# Antibody Fv designs against an Actinomycetota cupin domain-containing protein

Target sequence: MSPVVPIAARRRHETPAGVMTTLASPTLGATTRLSLWEVAMAAGASGPLHTIDSEQIWTLFEGEIAITVGERREVLRPGDTLAVAGGVGRQVQATTDARLLVCGNGDAVASVPGQPTPLGTPPWIA

Starting Fv, numbered sequentially along each chain: VH: EVQLQQSGAELVRPGALVKLSCKASGFTLYLLPIHWVKQRPEQGLEWIGWILRQKGKLIYDPRFRGKASITADTSSNTAYLQLSSLTSEDAAVYYCATPIFFFDTPFSYWGQGTTLTVSA VL: DIQMTQSPSSLFASLGGKVTITCKASQDLDSSLAWFQHKPGKGPRLLIHYAYKLQPGIPSRFSGSGSGRDYSFSISNLEPEDIATYYCLQVEDPFTFGGGTKLEIK

The predicted pose of the binder on its target:
């Protein structure tokens, strides 16, 4: 079975914070561990404060975002890449229309910082 | 549309066993923690426990260990709460609940509740 | 096990008025606390999480505040639809509901 995921097969989820598009995951393209998805955010959009229980890599293609990781605020410009450790709180704010690529574990579980009960695995990651 | 649909009212005898169901629609139950909550008229709400099927995690409040058994069936997209050795203390309304995917909130969706009556 | 003491157990208030409900925890929650509205025949409805963050679609006349062990929930400009039982929930370790407050409007 070909592992190629054509553009027409991509899975999209619209959220208040932005549009999440799965490029590959355990349920899309039969990866064993990794998921890759695109995040598109409109200028002024803000994602929720959350944690992910495993590492993620964030690469910005278009626009500008600020990401708060723990107590630090990082500004990403096109071409910048940031690794975000598992378990650390993060929140993304788009200062312009922005598009970014995120890679992480396909079984990643999201949580609210300081709360023991998880939110589960986001459908664009699974 | 996201919904949690619970099974209908149950009337049972003391010492019996009952299994309550909570069917999810509009999302895949496998990916989200499913919680169970007990409500007695004079006692308010008590959290029982949760299951996250994807990670094989199952947590109970200590007061419900040995009383409650939480399971989930991915093929039917349904979670279950089994209660054993029923007494009048178990007569209550039982709710299932789950968070919303937008990272905003725990306990965003609730079932309508199932009333359990234990007759003498 | 974190104990939650919610006060008062019941309230009577006038339309257009304001009420305040409190929850006291047996230990510091670091704002890991939520407020719920519960009406008969329906599941509870989340109003506020993280002590003060209002859920989307919830009117701004609902508010929450507090820190540490002491938290408050207020409803201003009371409307008939606000008749319900209200609960706090600590989500720090792992979950404990307050005893509830039954609100009646005269």
């Amino acid at each position: 079975m070909s592992p190629v995921v054509p553009i027409a097969a991509r899975r999209r989820h619209e959220t208040p914070a932005g549009v999440m598009t799965t490029l590959a995951s355990p349920t899309l393209g039969a990866t064993t561990r990794l998921s890759l998805w695109e995040v598109a955010m409109a200028a002024g959009a803000s994602g929720p404060l959350h944690t992910i229980d495993s590492e993620q890599i964030w690469t910005l293609f278009e626009g500008e975002i600020a990401i708060t990781v723990g107590e630090r605020r990082e500004v990403l410009r096109p071409g910048d890449t940031l690794a975000v450790a598992g378990g650390v709180g993060r929140q993304v704010q788009a200062t312009t229309d922005a598009r970014l690529l995120v890679c992480g574990n396909g079984d990643a579980v999201a949580s609210v910082p300081g709360q023991p009960t998880p939110l589960g695995t986001p459908p664009w990651i699974a | 549309e996201v919904q949690l649909q619970q099974s209908g009212a149950e009337l049972v005898r003391p010492g019996a066993l009952v299994k309550l169901s909570c069917k999810a629609s509009g999302f895949t139950l496998y990916l989200l923690p499913i919680h169970w909550v007990k409500q007695r008229p004079e006692q308010g709400l008590e959290w029982i426990g949760w299951i996250l099927r994807q990670k094989g995690k199952l947590i109970y409040d200590p007061r419900f260990r040995g009383k409650a058994s939480i399971t989930a069936d991915t093929s039917s997209n349904t979670a279950y709460l089994q209660l054993s050795s029923l007494t009048s203390e178990d007569a209550a309304v039982y709710y299932c609940a789950t968070p919303i995917f937008f990272f905003d909130t725990p306990f965003s969706y609730w079932g309508q509740g199932t009333t359990l009556t234990v007759s003498a | 096990d974190i104990q939650m003491t919610q006060s008062p157990s019941s309230l009577f208030a006038s339309l257009g008025g304001k009420v305040t409900i409190t929850c006291k925890a047996s230990q510091d929650l670091d704002s890991s606390l939520a407020w719920f509205q519960h009406k008969p025949g329906k599941g509870p409805r989340l109003l506020i999480h993280y002590a003060y963050k209002l859920q989307p679609g919830i009117p701004s006349r609902f508010s929450g505040s507090g820190s540490g062990r002491d938290y408050s929930f207020s409803i201003s400009n009371l409307e008939p639809e606000d008749i319900a039982t209200y609960y706090c929930l600590q989500v720090e370790d792992p979950f404990t509901f307050g005893g509830g407050t039954k609100l009646e409007i005269k």

All structures and binding effects described here are computed predictions rather than measurements.

## Heavy CDR3 and light CDR3

The first design puts arginine in place of heavy Phe102 and isoleucine in place of heavy Asp104. The starting Fv has no reliable placement on the target, so neither old residue has known partners. As far as predicted binding goes, the pair is detrimental. The placement stays uncertain, leaving no contacts to explain why, and the starting Fv remains the template for the next swap.

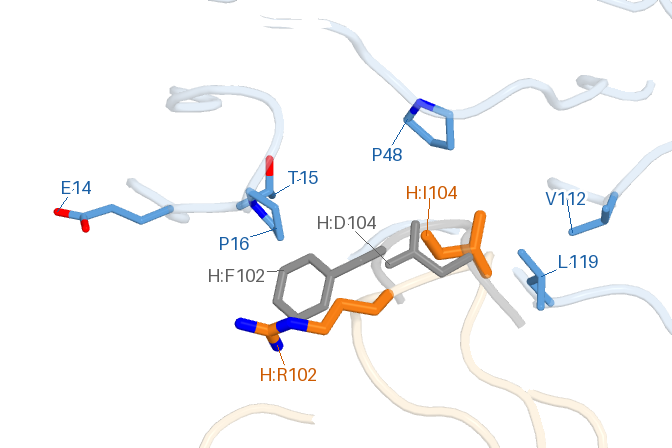
Heavy Arg102 and Ile104 with target Glu14, Thr15, Pro16, Pro48, Val112 and Leu119, with old side chains gray, new ones orange and target residues blue. In every panel, a dashed line is a polar contact in that particular model; only those that persist from model to model count as bonds in the text.

Next comes lysine in place of light Glu92, which also has no assignable contacts. Predicted affinity is greatly improved, and this becomes the template. The Fv now has a defined position, with Lys92 just grazing target Gly114 and Pro116. Such faint contact hardly explains the gain. Reversing the charge, or simply removing the acid, may let the loop settle against this uncharged stretch.

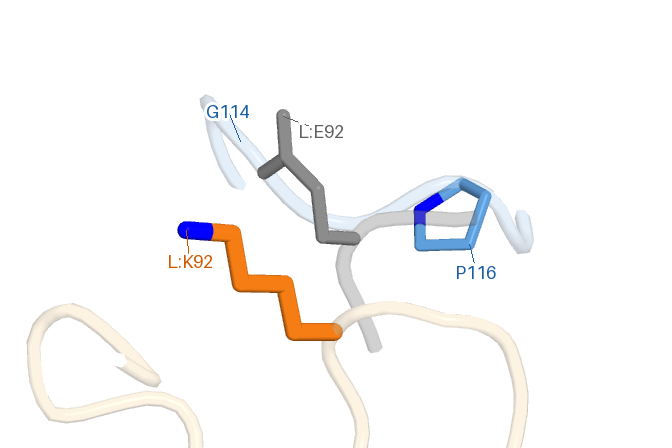
Lysine in place of light Glu92, with target Gly114 and Pro116.

## Heavy CDR1 and light CDR3

This design has methionine in place of heavy Leu31 and serine in place of light Pro94. Leu31 rests against target Thr121 and Ala126 and makes a backbone-to-backbone hydrogen bond with Thr121, while Pro94 brushes target Pro116. Modelled binding is much weaker than the template's, and both swaps are dropped. The complex loses its defined arrangement. Serine may loosen a loop that proline holds in shape, but either swap could be responsible.

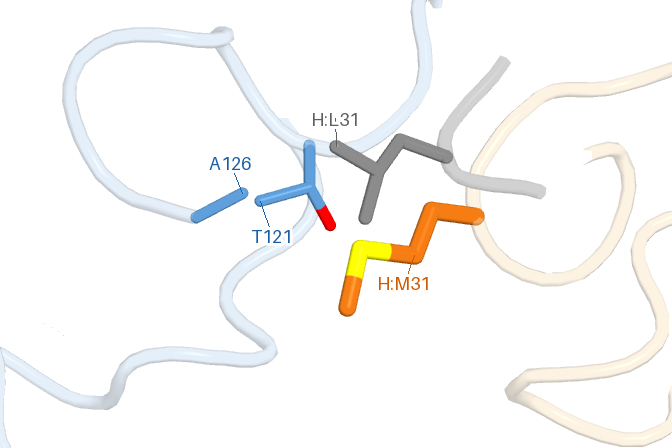
Methionine in place of heavy Leu31, with target Thr121 and Ala126.

Leucine goes in place of light Val91, which lies against target Gln115. As a result, predicted affinity increases, and the swap is kept. Leu91 has the same partner, and heavy Phe103 gains contact with target Trp124. The longer side chain probably fits better against Gln115 and subtly reseats the Fv.

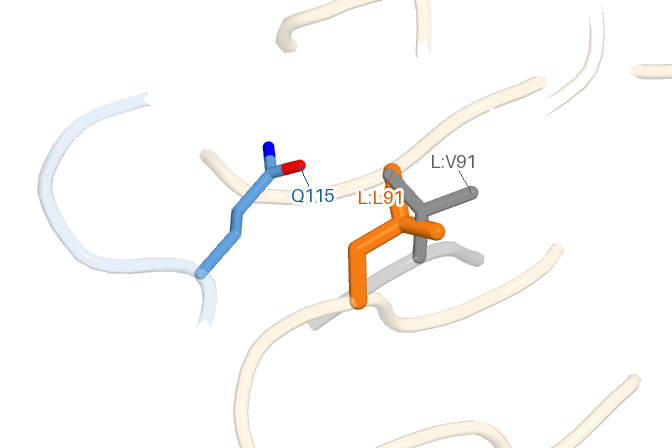
Leucine in place of light Val91, with target Gln115.

The following design uses methionine in place of light Leu91 and tyrosine in place of light Phe95. The old residues touch target Gln115 and Thr117, respectively. Carrying these swaps, the Fv is expected to attach far less firmly, so the template stands. Tyr95 hydrogen-bonds to Thr117, and both it and light Pro94 pack against target Pro116. However, Met91 only skims target Gly114 to Pro116, and light Ser32 stops packing against Gln115. The new hydrogen bond may come at the cost of a snug fit around that glutamine.

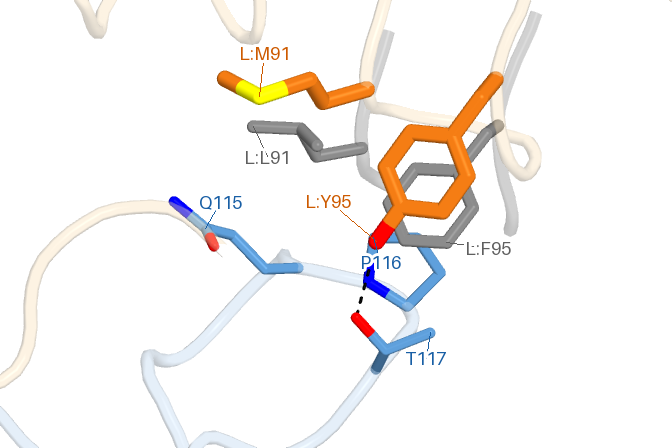
Light Met91 and Tyr95, with target Gln115, Pro116 and Thr117.

Isoleucine in place of light Leu91 changes only the branching of the side chain that meets target Gln115. It is expected to lower affinity and is not kept. Ile91 still reaches Gln115, but packing is lost between light Ser32 and Gln115, heavy Pro99 and target Leu119, and heavy Phe103 and target Trp124. Isoleucine and valine both branch next to the backbone, a shape that seems to suit this spot less well than leucine's.

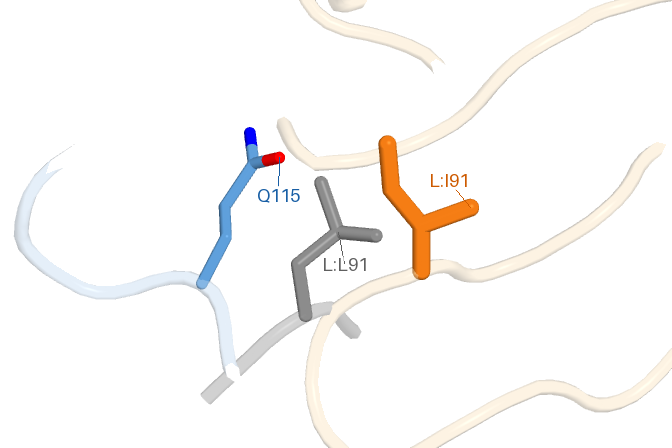
Isoleucine in place of light Leu91, with target Gln115.

## The heavy chain along the target's C-terminal stretch

Here tyrosine goes in place of heavy Leu31, the partner of target Thr121 and Ala126, and phenylalanine in place of heavy Asp104, which scarcely reaches target Leu119. For modelled binding the pair is beneficial, and both swaps enter the template. Tyr31 retains leucine's contacts, including the backbone bond. Phe104 settles among target Pro48, His50, Leu119 and Trp124, while heavy Phe103 gives up Pro48 and His50, and heavy Gln54 loses a hydrogen bond to the target Asp107 backbone. An aromatic ring plausibly suits this largely nonpolar patch better than a carboxylate, though the design does not separate the two swaps.

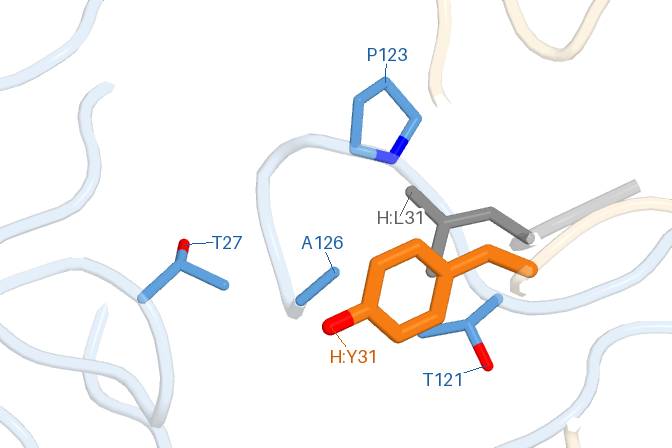
Tyrosine in place of heavy Leu31, with target Thr27, Thr121, Pro123 and Ala126.

Phenylalanine then goes in place of both heavy Tyr31, on target Thr121 and Ala126, and light Leu91, on target Gln115. Predicted affinity is severely compromised, and neither swap is kept. Both rings retain those partners, and heavy Phe104 and light Pro94 gain contact with target Val112 and Pro116, respectively. However, heavy Pro99 and Pro106 leave target Leu119, and heavy Lys55 loses its hydrogen bond to the target Asp107 backbone. A bulky ring at light 91 may push the Fv out of register, although the missing tyrosine hydroxyl could also matter.

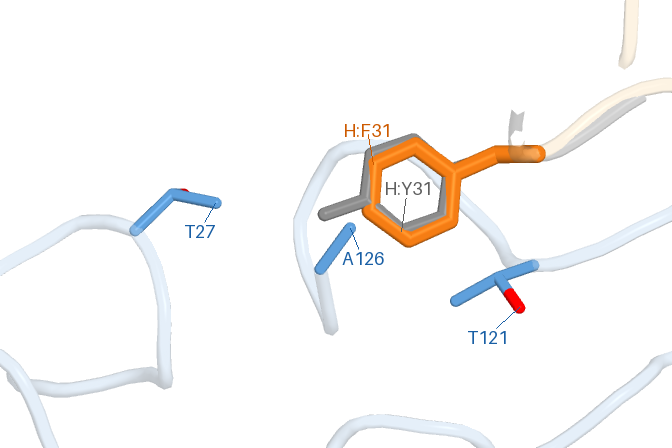
Phenylalanine in place of heavy Tyr31, with target Thr27, Thr121 and Ala126.

## The tip of heavy CDR3

This design has aspartate in place of both heavy Phe102 and heavy Phe103. Phe102 lies on target His13 and Thr15, whereas Phe103 now has no consistent partner. Modelled binding is stronger than the template's, and both swaps are carried forward. Asp102 sits against target Pro16, and Asp103 only grazes target Pro48. These sparse contacts do not explain the gain, but small polar residues may suit a partly exposed loop tip better than large hydrophobic rings.

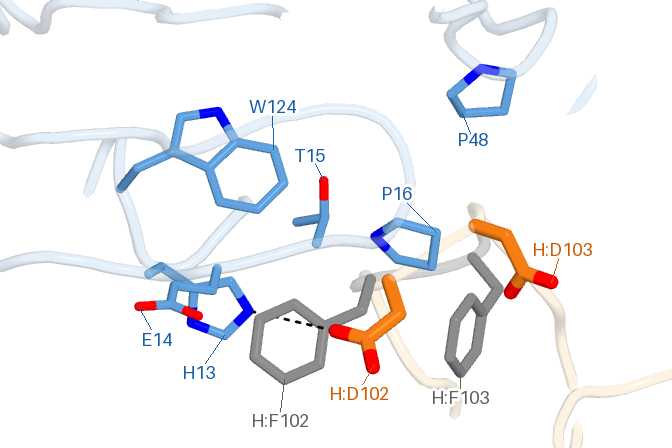
Heavy Asp102 and Asp103, with target His13 to Pro16, Pro48 and Trp124.

## The light chain around target Gln115

Methionine goes in place of both light Leu91 and light Phe95, which contact target Gln115 and Thr117, respectively. With these swaps, predicted affinity roughly holds, and the template is unchanged. Each methionine keeps its predecessor's partner, so flexible nonpolar chains appear able to do both jobs. This casts suspicion on Tyr95 in the earlier Met91 design, though that one had a different template.

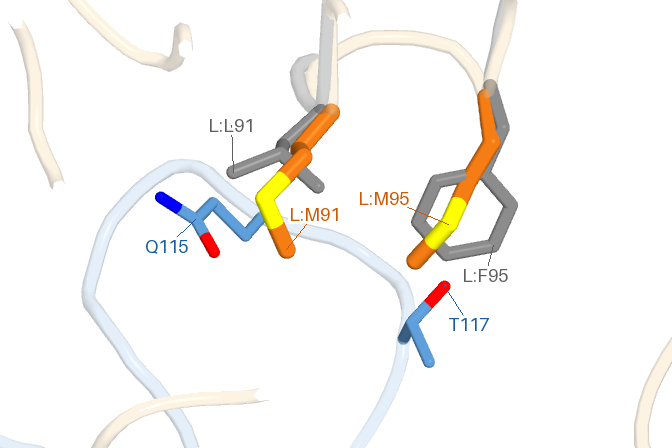
Light Met91 and Met95, with target Gln115 and Thr117.

Next is lysine in place of light Ser32, which both packs against and hydrogen-bonds to target Gln115. Carrying it, the Fv is predicted to attach much less firmly, so serine stays. Lys32 lies along target Gly114 and Gln115 without the hydrogen bond, and light His49 loses both its hold on target Val112 and its own bond to Gln115. A new salt bridge between heavy Lys55 and target Asp53 does not compensate. The long, charged side chain probably crowds a site that fits a small polar one.

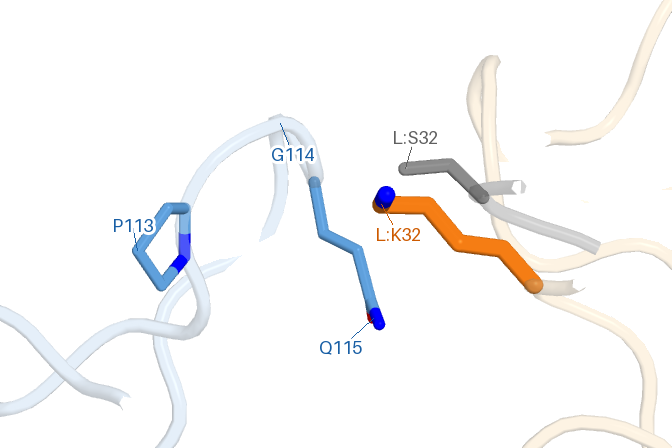
Lysine in place of light Ser32, with target Pro113, Gly114 and Gln115.

## Heavy CDR1, heavy CDR3 and the light framework

Glycine in place of heavy Tyr31 removes a side chain that now touches target Thr27, Thr121 and Ala126. The swap is expected to lower affinity and is set aside. The backbone bond to Thr121 survives, but the packing disappears. The side chain therefore seems to contribute in its own right, and glycine may also make the loop floppier.

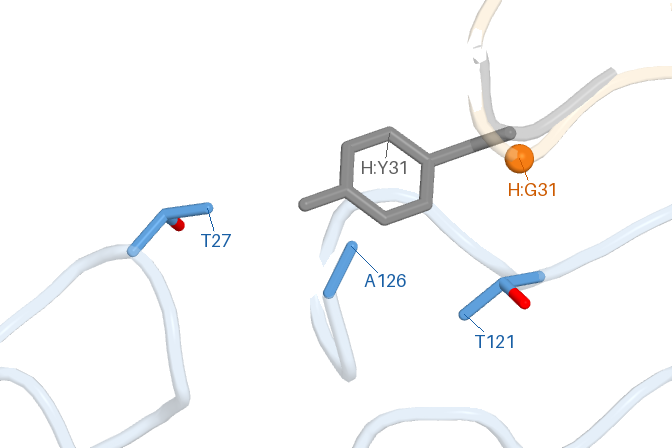
Glycine in place of heavy Tyr31, with target Thr27, Thr121 and Ala126.

Another design combines isoleucine in place of heavy Phe104 with asparagine in place of light His49. Phe104 contacts target Pro48, His50, Ala110, Leu119 and Trp124. His49, a framework residue, leans on target Val112 and hydrogen-bonds to Gln115. As far as computed binding goes, the pair is detrimental, and it is discarded. Ile104 keeps Pro48 and Leu119 and picks up Val112, but misses the rest. Asn49 has no lasting contact, and heavy Lys55 again pairs with target Asp53. Both replacements look too small for their sites, and either could cause the loss.

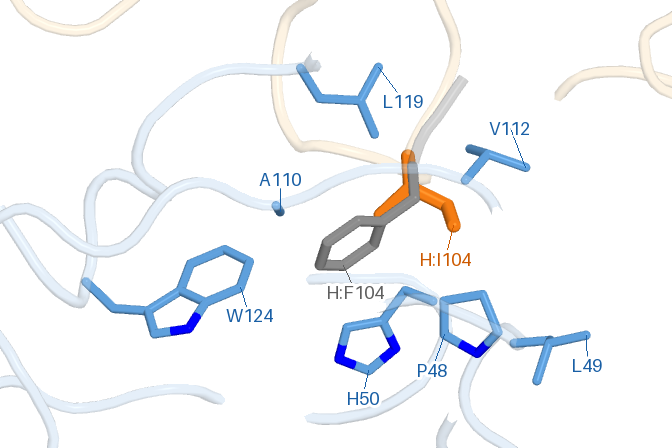
Isoleucine in place of heavy Phe104, with target Pro48, Leu49, His50, Ala110, Val112, Leu119 and Trp124.

Valine then goes in place of heavy Pro33, which rests on target Leu119. Predicted affinity is improved, and the swap joins the template. Val33 packs against target Pro118 as well as Leu119 and forms a backbone-to-backbone hydrogen bond with Leu119. Heavy Asp102 also gains contact with target Thr15. Proline has no backbone NH to donate, so valine likely helps by supplying one while keeping a compact nonpolar side chain.

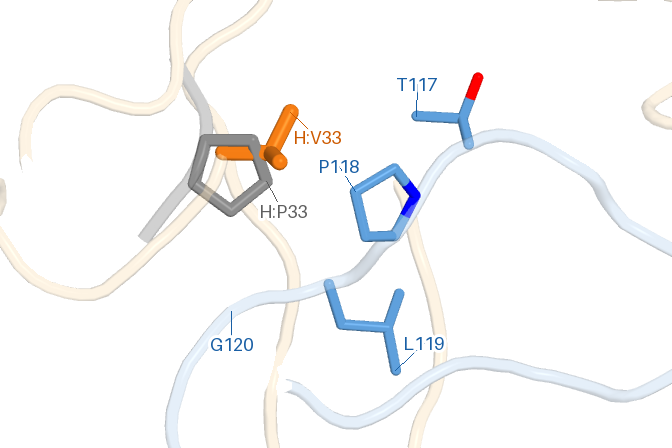
Valine in place of heavy Pro33, with target Thr117 to Gly120.

Threonine goes in place of heavy Asp102, which now hydrogen-bonds to target His13 and touches Thr15. Modelled binding is about the same as the template's, and aspartate stays. Thr102 keeps the Thr15 contact but not the bond to His13, suggesting that neither that bond nor the negative charge is essential.

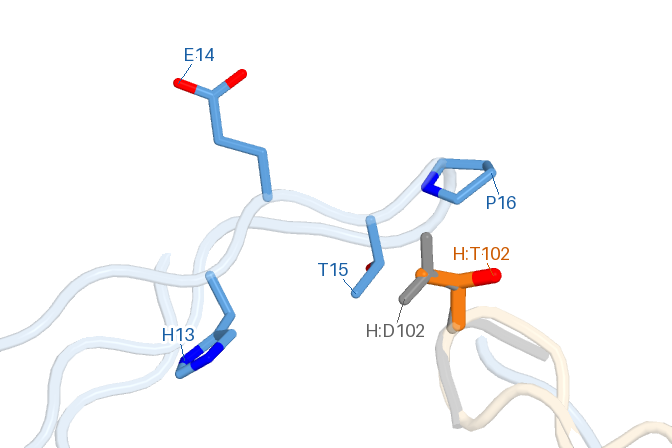
Threonine in place of heavy Asp102, with target His13 to Pro16.

## The whole interface

The best design carries heavy Tyr31, Val33, Asp102, Asp103 and Phe104, with light Leu91 and Lys92. It has a confidently modelled interface and is predicted to bind far better than the starting Fv.

Its sequence: VH: EVQLQQSGAELVRPGALVKLSCKASGFTLYYLVIHWVKQRPEQGLEWIGWILRQKGKLIYDPRFRGKASITADTSSNTAYLQLSSLTSEDAAVYYCATPIFDDFTPFSYWGQGTTLTVSA VL: DIQMTQSPSSLFASLGGKVTITCKASQDLDSSLAWFQHKPGKGPRLLIHYAYKLQPGIPSRFSGSGSGRDYSFSISNLEPEDIATYYCLQLKDPFTFGGGTKLEIK

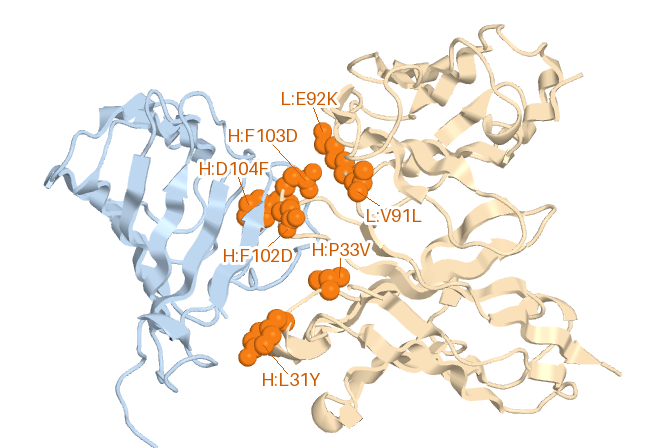
The final complex, with the target pale blue, the Fv pale orange and side chains that differ from the start as orange spheres.

The predictions favor a binder that follows the target's proline-rich stretch from Val112 to Ala126. Heavy Val33 and Tyr31 make backbone bonds to target Leu119 and Thr121, so position 33 should have a free NH and position 31 a substantial side chain. A broad ring is favored at heavy 104, against target Pro48, His50, Leu119 and Trp124. Small polar residues suit heavy 102 and 103. Heavy Trp50, Pro99, Phe101 and Pro106 also line the stretch, and heavy Gln54 and Lys55 meet target Asp107, although none of these was varied.

Around target Gln115, the predictions favor a small polar residue at light 32, histidine at light 49 and leucine at light 91, with phenylalanine at light 95 on target Thr117. Methionine is tolerated at 91 and 95 together. Lysine is strongly preferred to glutamate at light 92, despite having no steady contact in the final complex.

They argue against lysine at light 32, valine or isoleucine at light 91, glycine at heavy 31 and proline at heavy 33. Phenylalanine at light 91 and tyrosine at light 95 are also suspect, though each appears only alongside another swap.